The target is a GFA family protein from Phenylobacterium.

Target sequence: MSEPANVRVCHCRLCQRWTGAPFFARAIFLAETFEWSGETTSAETSPRIVRRSCARCGTPLFACPNDPPARIGVAIATCDDRDALTPTVHIWTSAKVGWLSLDDGLDQDLETYVARPPRS

Starting minibinder sequence: NNVREVGGILIYSLEDFELIADEKKGKVFIRYEGEEYRFPSKLLPLLRWVFESALENPSAQRKVAEFAPVMPEGKLSEKEIDEAILDMMDMLMP

The predicted pose of the binder on its target:
Amino acid sequence: MSEPANVRVCHCRLCQRWTGAPFFARAIFLAETFEWSGETTSAETSPRIVRRSCARCGTPLFACPNDPPARIGVAIATCDDRDALTPTVHIWTSAKVGWLSLDDGLDQDLETYVARPPRS
Amino acid sequence: NNVREVGGILIYSLEDFELIADEKKGKVFIRYEGEEYRFPSKLLPLLRWVFESALENPSAQRKVAEFAPVMPEGKLSEKEIDEAILDMMDMLMP
Repeated sequence: MSEPANVRVCHCRLCQRWTGAPFFARAIFLAETFEWSGETTSAETSPRIVRRSCARCGTPLFACPNDPPARIGVAIATCDDRDALTPTVHIWTSAKVGWLSLDDGLDQDLETYVARPPRS
Repeated sequence: NNVREVGGILIYSLEDFELIADEKKGKVFIRYEGEEYRFPSKLLPLLRWVFESALENPSAQRKVAEFAPVMPEGKLSEKEIDEAILDMMDMLMP
């Protein structure tokens, strides 16, 4: 099993609407290391991002770039090892539901995930 | 807008950070402050996705452009270039 590149909790409105939950925790993997089986349905609910759900039960499973799908963001809640996939950051906290308090000590980014250039 | 075509060549601009794509001749460049670095044409789909997505995401544009100073340099290995592009992609995924 590969290690995720990052694990994040997204509070953006698209993630809220797609999952029906107030936030969406996902682990980002290199797509070539990820395998899934079973039928999925897809939706392109934002530009260049495809979101896939289980065709049988509607469970949100993962999201990835449409072309090429080099990275894949897997829903933590659908993983057997979900407790080992520990988030390090909340992103899009500018859209967080107002009744939720974040007391977990994780970094909070108002908007998108931030990566640093190598040798910057 | 920051996408233009000159003589069949597409140019995507994020501030000083430019992607120059000549698909017919298979030439792909990143340009920053007068320095250019040619990339293998196989990376064009990834770089195009990054630039197109960043142009539509104002909160990420400056962060993606911060990768510009390292991309033209001969300091990065092929693996490090791939990782940098994937890191930019990660900033553009919700």

Every structure and binding effect described here was predicted by computation, and none was measured in a laboratory.

## Step 1: Positions 52, 90 and 93

We began with the binder edits E52L, D90S and M93I, and the predicted effect was strongly negative. No reliable binding pose emerged. In helix 1, E52 had touched target R48, while M93, in the tail, had packed on target P65 and R71. D90, in helix 3, had hydrogen-bonded to target N6 and formed a salt bridge with R71, which uncharged serine cannot do.

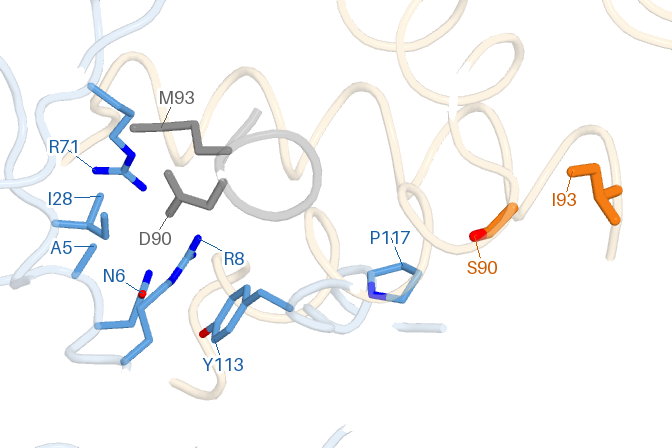
M93I and D90S laid onto the earlier pose near target N6, R8 and R71, with old side chains gray, new ones orange and target residues blue. Only one of the repeated predictions is pictured each time, with dashes for its possible hydrogen bonds; the discussion ignores those that don't recur across predictions.

## Step 2: Positions 76, 87 and 91

With L76Q, D87E and M91A, the modelled interface deteriorated sharply. The loop residue Q76 lost leucine's packing on target P118. In helix 3, E87 only grazed target R71, where aspartate had made a salt bridge. A91 kept its backbone hydrogen bond to target T112 but seemed too short to cover Y113, V114 and A115.

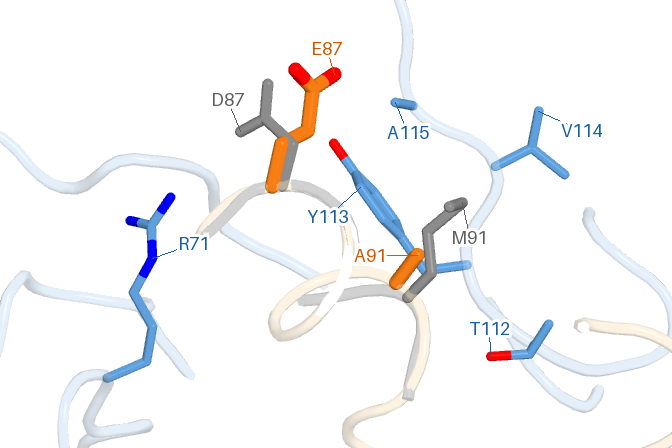
M91A and D87E beside target R71 and T112 to A115.

## Step 3: Positions 46, 49 and 93

Next came L46Y, W49Q and M93L, and predicted affinity decreased steeply, leaving no dependable pose. In helix 1, L46 had rested on target P68, and W49 had packed on target R48, I49 and P65 while hydrogen-bonding to the R48 backbone. Losing that broad ring was a plausible cause, though no edit was tested alone.

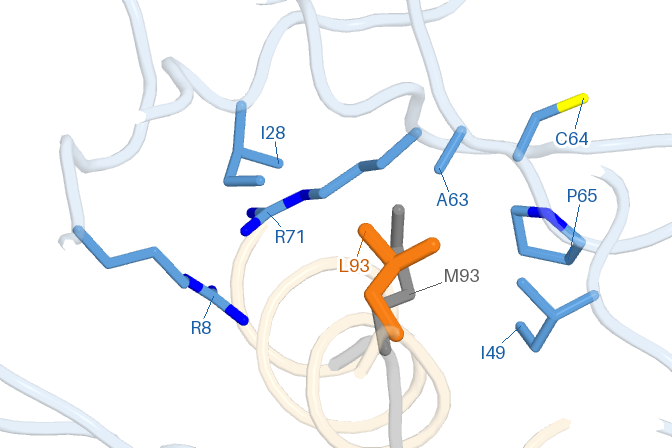
M93L near target R8, I49, P65 and R71.

## Step 4: Positions 76, 86 and 93

The variant with L76E, L86R and M93Y scored far below the current lead, still the starting design. Its placement was uncertain. The edits put a charge where L76 had packed on target P118, and a bulky ring in the tail. In helix 3, L86 had lain against target R71, which another arginine might repel.

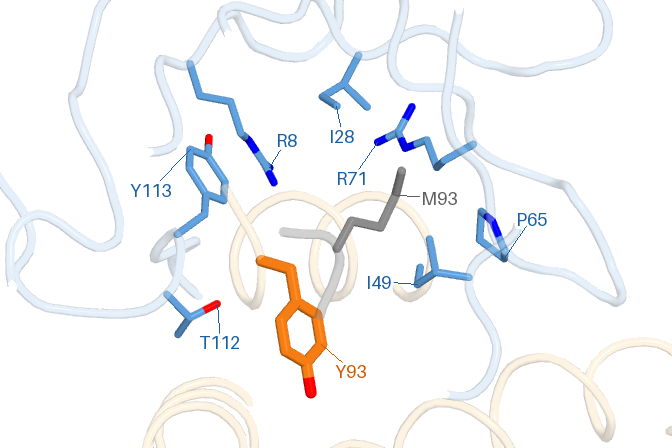
M93Y laid onto the earlier pose near target R8, P65 and R71.

## Step 5: Positions 75, 92 and 93

K75E, L92F and M93Q were predicted to impair binding severely, and the model could not settle on a pose. The loop residue K75 had made no lasting contact, and L92, in helix 3, had only brushed target I49 and T112. Polar glutamine may have been a poor replacement for methionine against target P65.

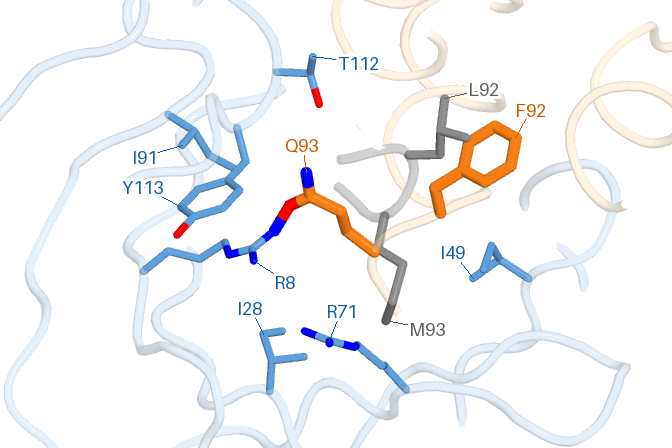
M93Q and L92F near target I49, R71 and T112.

## Step 6: Positions 63, 67 and 75

For K63L, F67V and K75E, the predicted effect was heavily negative, with no trustworthy pose. In helix 2, K63 had packed on target V114, and F67 had spanned target A115 through P118. Valine is also hydrophobic, but probably could not cover that stretch.

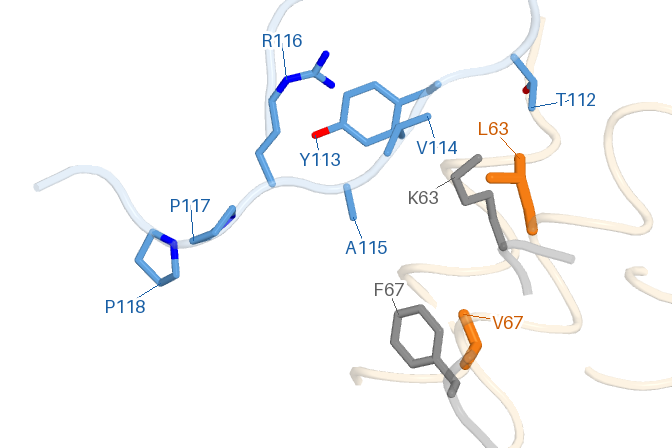
F67V and K63L along target V114 to P118.

## Step 7: Positions 52, 59 and 60

The combination of E52K, S59L and A60R scored far below the current lead and had no convincing pose. K52 brought a positive charge to a position beside target R48. In helix 2, S59 had hydrogen-bonded to target E111 and A60 had skimmed target T112, so larger side chains may have crowded that spot.

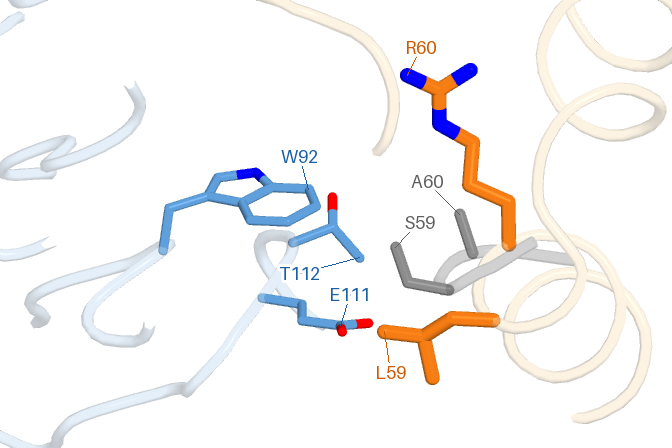
S59L and A60R laid onto the earlier pose near target W92, E111 and T112.

## Step 8: Positions 63, 67 and 93

With K63H, F67Y and M93I, predicted affinity increased, and this variant became the current lead. H63 still packed on target V114. Y67 kept a ring against target P117 and P118 and added a hydrogen bond to the R116 backbone, which tyrosine's hydroxyl makes possible. I93 preserved methionine's contacts, suggesting that M93I alone had not caused the loss in step 1. Elsewhere, binder A60 gained packing on target T112, and binder L86 on target L30. The credit belonged to the three edits jointly.

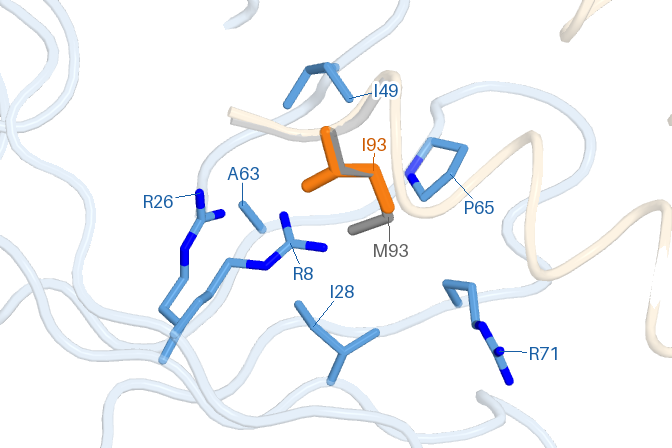
M93I near target R8, P65 and R71.

## Step 9: Positions 15, 59 and 74

Adding E15F, S59A and G74A made the modelled interface deteriorate greatly. A59 packed on target E111, as serine had, and also on W92. Of the two loop residues, F15 made no stable target contact and A74 just brushed target R119. These contacts did not explain the drop.

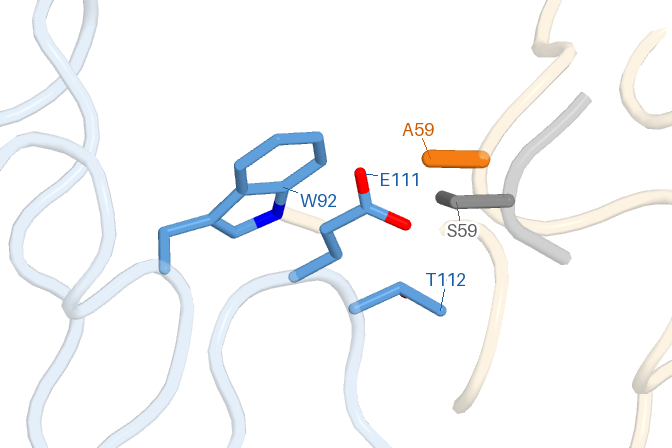
S59A beside target W92, E111 and T112.

## Step 10: Positions 44, 59 and 74

L44M, together with S59A and G74A, scored about level with the current lead, which stayed in place. A59 packed on target E111, while M44 in helix 1 and A74 made no lasting target contact. The two shared edits pointed to E15F as the likely problem in step 9, perhaps through an effect on the binder's own fold.

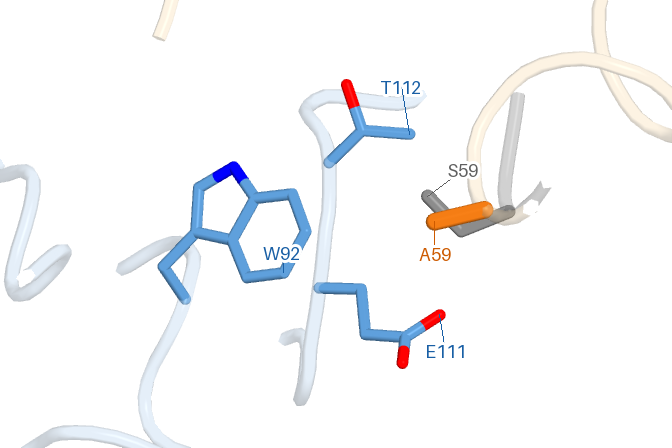
S59A near target W92, E111 and T112.

## Step 11: Positions 46, 89 and 90

L46Q, M89L and D90N were predicted to impair binding greatly, and no reliable pose remained. Glutamine put a polar group where leucine had met target P68. M89, in helix 3, had packed on target P65 and R71. Asparagine kept the size of D90 but lacked the charge for its salt bridge with target R71.

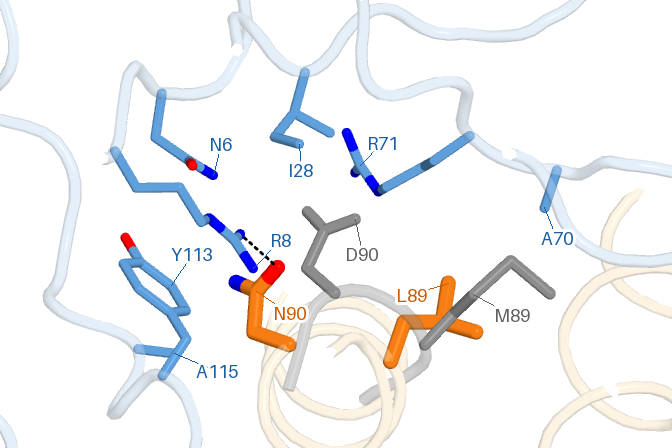
D90N and M89L near target N6, R8 and R71.

## Step 12: Positions 59, 82 and 85

With S59A, D82E and I85V, the modelled interface improved, and all three were carried into the current lead. A59 still packed on target E111, and neither helix 3 edit touched the target steadily. Binder A60 and D87 even lost packing on target T112 and A115, respectively, so contacts did not account for the gain. Glutamate and alanine generally favor helices more than aspartate and serine, which may have helped.

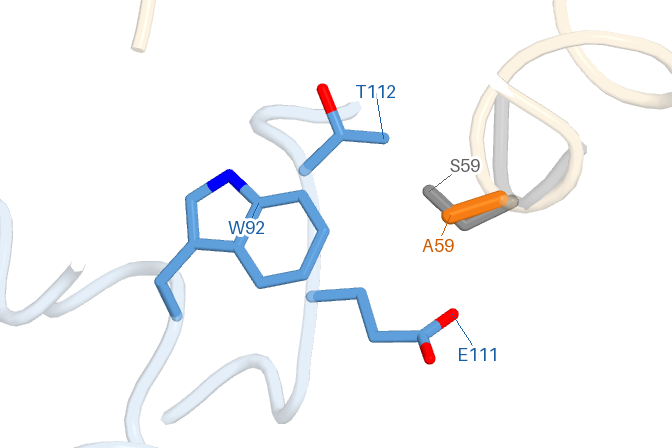
S59A next to target W92, E111 and T112.

## Step 13: Positions 66, 75 and 87

After E66Y, K75N and D87N, predicted affinity decreased. Y66, in helix 2, and N75 lost faint contacts with target P117 and S120, respectively. N87 made a hydrogen bond to target R71 in place of the salt bridge, probably a weaker link. Binder V70 and L76 also slipped off target P118.

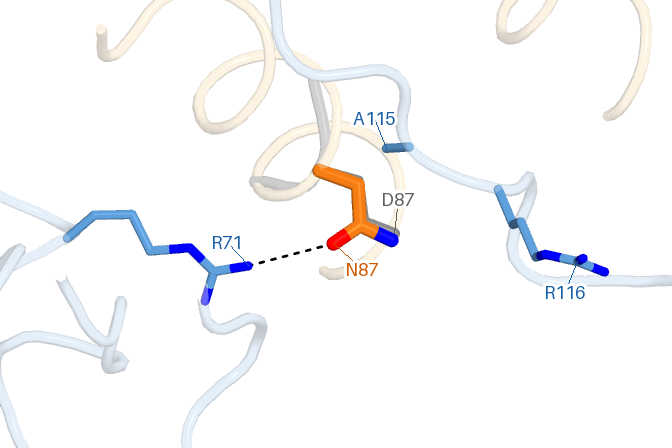
D87N near target R71, A115 and R116.

## Step 14: Positions 46, 90 and 93

L46F, D90K and I93Y had a strongly negative predicted effect, with no credible pose. Lysine reversed the charge facing target R71, and aromatic rings replaced the aliphatic side chains against target P68 and P65. Either repulsion or crowding could have been responsible.

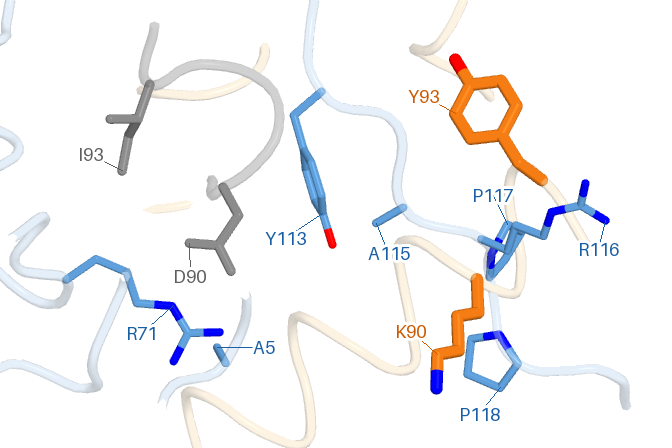
D90K and I93Y laid onto the earlier pose near target A5, R71 and Y113.

## Step 15: Positions 67, 75 and 93

The variant carrying Y67N, K75E and I93V scored far below the current lead. N67 lost tyrosine's hydrogen bond and all its packing on target R116 to P118. E75 made no stable contact, and V93 packed on target I49 and P65 but left R71. New salt bridges from binder E52 to target R48 and binder E83 to target R71 evidently did not compensate.

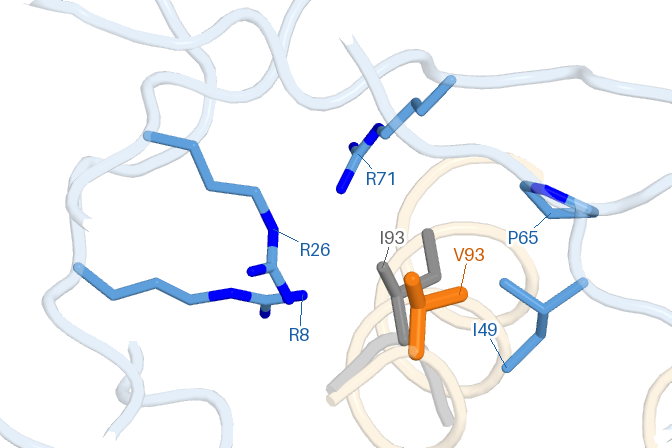
I93V near target R8, R26, I49 and P65.

## Step 16: Positions 53, 67 and 89

With S53T, Y67E and M89L, the modelled interface deteriorated markedly. In helix 1, T53 lost serine's hydrogen bond to target R48. E67 disengaged from the target, and binder V70 and L76 also lost their packing on the target's prolines. L89 kept its contacts with target P65 and R71, so the other two edits were likelier causes.

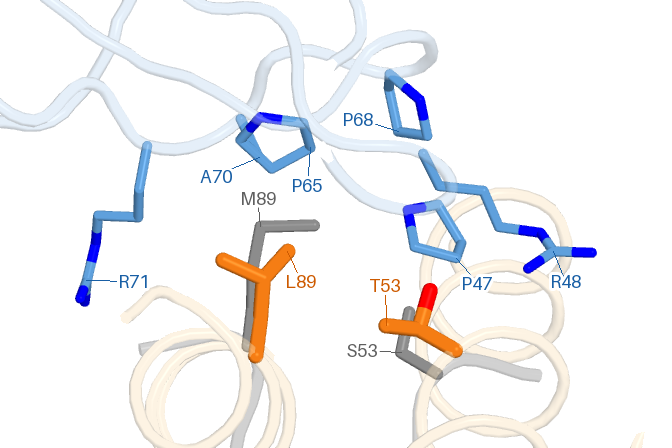
M89L and S53T near target R48, P65 and R71.

## What the predictions favor

The best design came from step 12 and carried S59A, K63H, F67Y, D82E, I85V and M93I. It scored far above the start, with a confidently predicted interface.

Final sequence: NNVREVGGILIYSLEDFELIADEKKGKVFIRYEGEEYRFPSKLLPLLRWVFESALENPAAQRHVAEYAPVMPEGKLSEKEIEEAVLDMMDMLIP

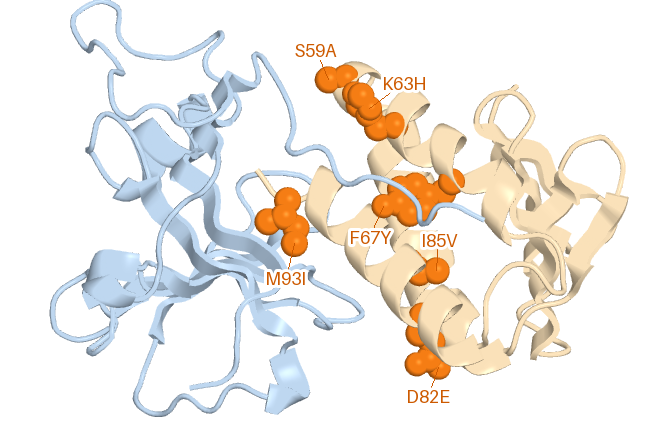
The final complex, with the target pale blue, the binder pale orange and side chains that differ from the start as orange spheres.

Because edits always came in groups, the preferences at single positions remain inferences. Around target R71, the predictions favored aspartates at binder positions 87 and 90, flanked by hydrophobic L86, M89 and isoleucine or methionine at 93. Along target E111 to P118, they favored a small residue at binder position 59, histidine or lysine at 63, the long M91, and an aromatic ring at 67, supported by V70 and L76. On helix 1, they favored L46 against target P68, W49 across target R48, I49 and P65, and E52, S53 and E56 around target R48.

The predictions argued against removing the acids that face target R71, placing positive charges beside the target's arginines, shrinking binder residues 49, 67 or 91, and putting aromatic rings at binder positions 46 or 93.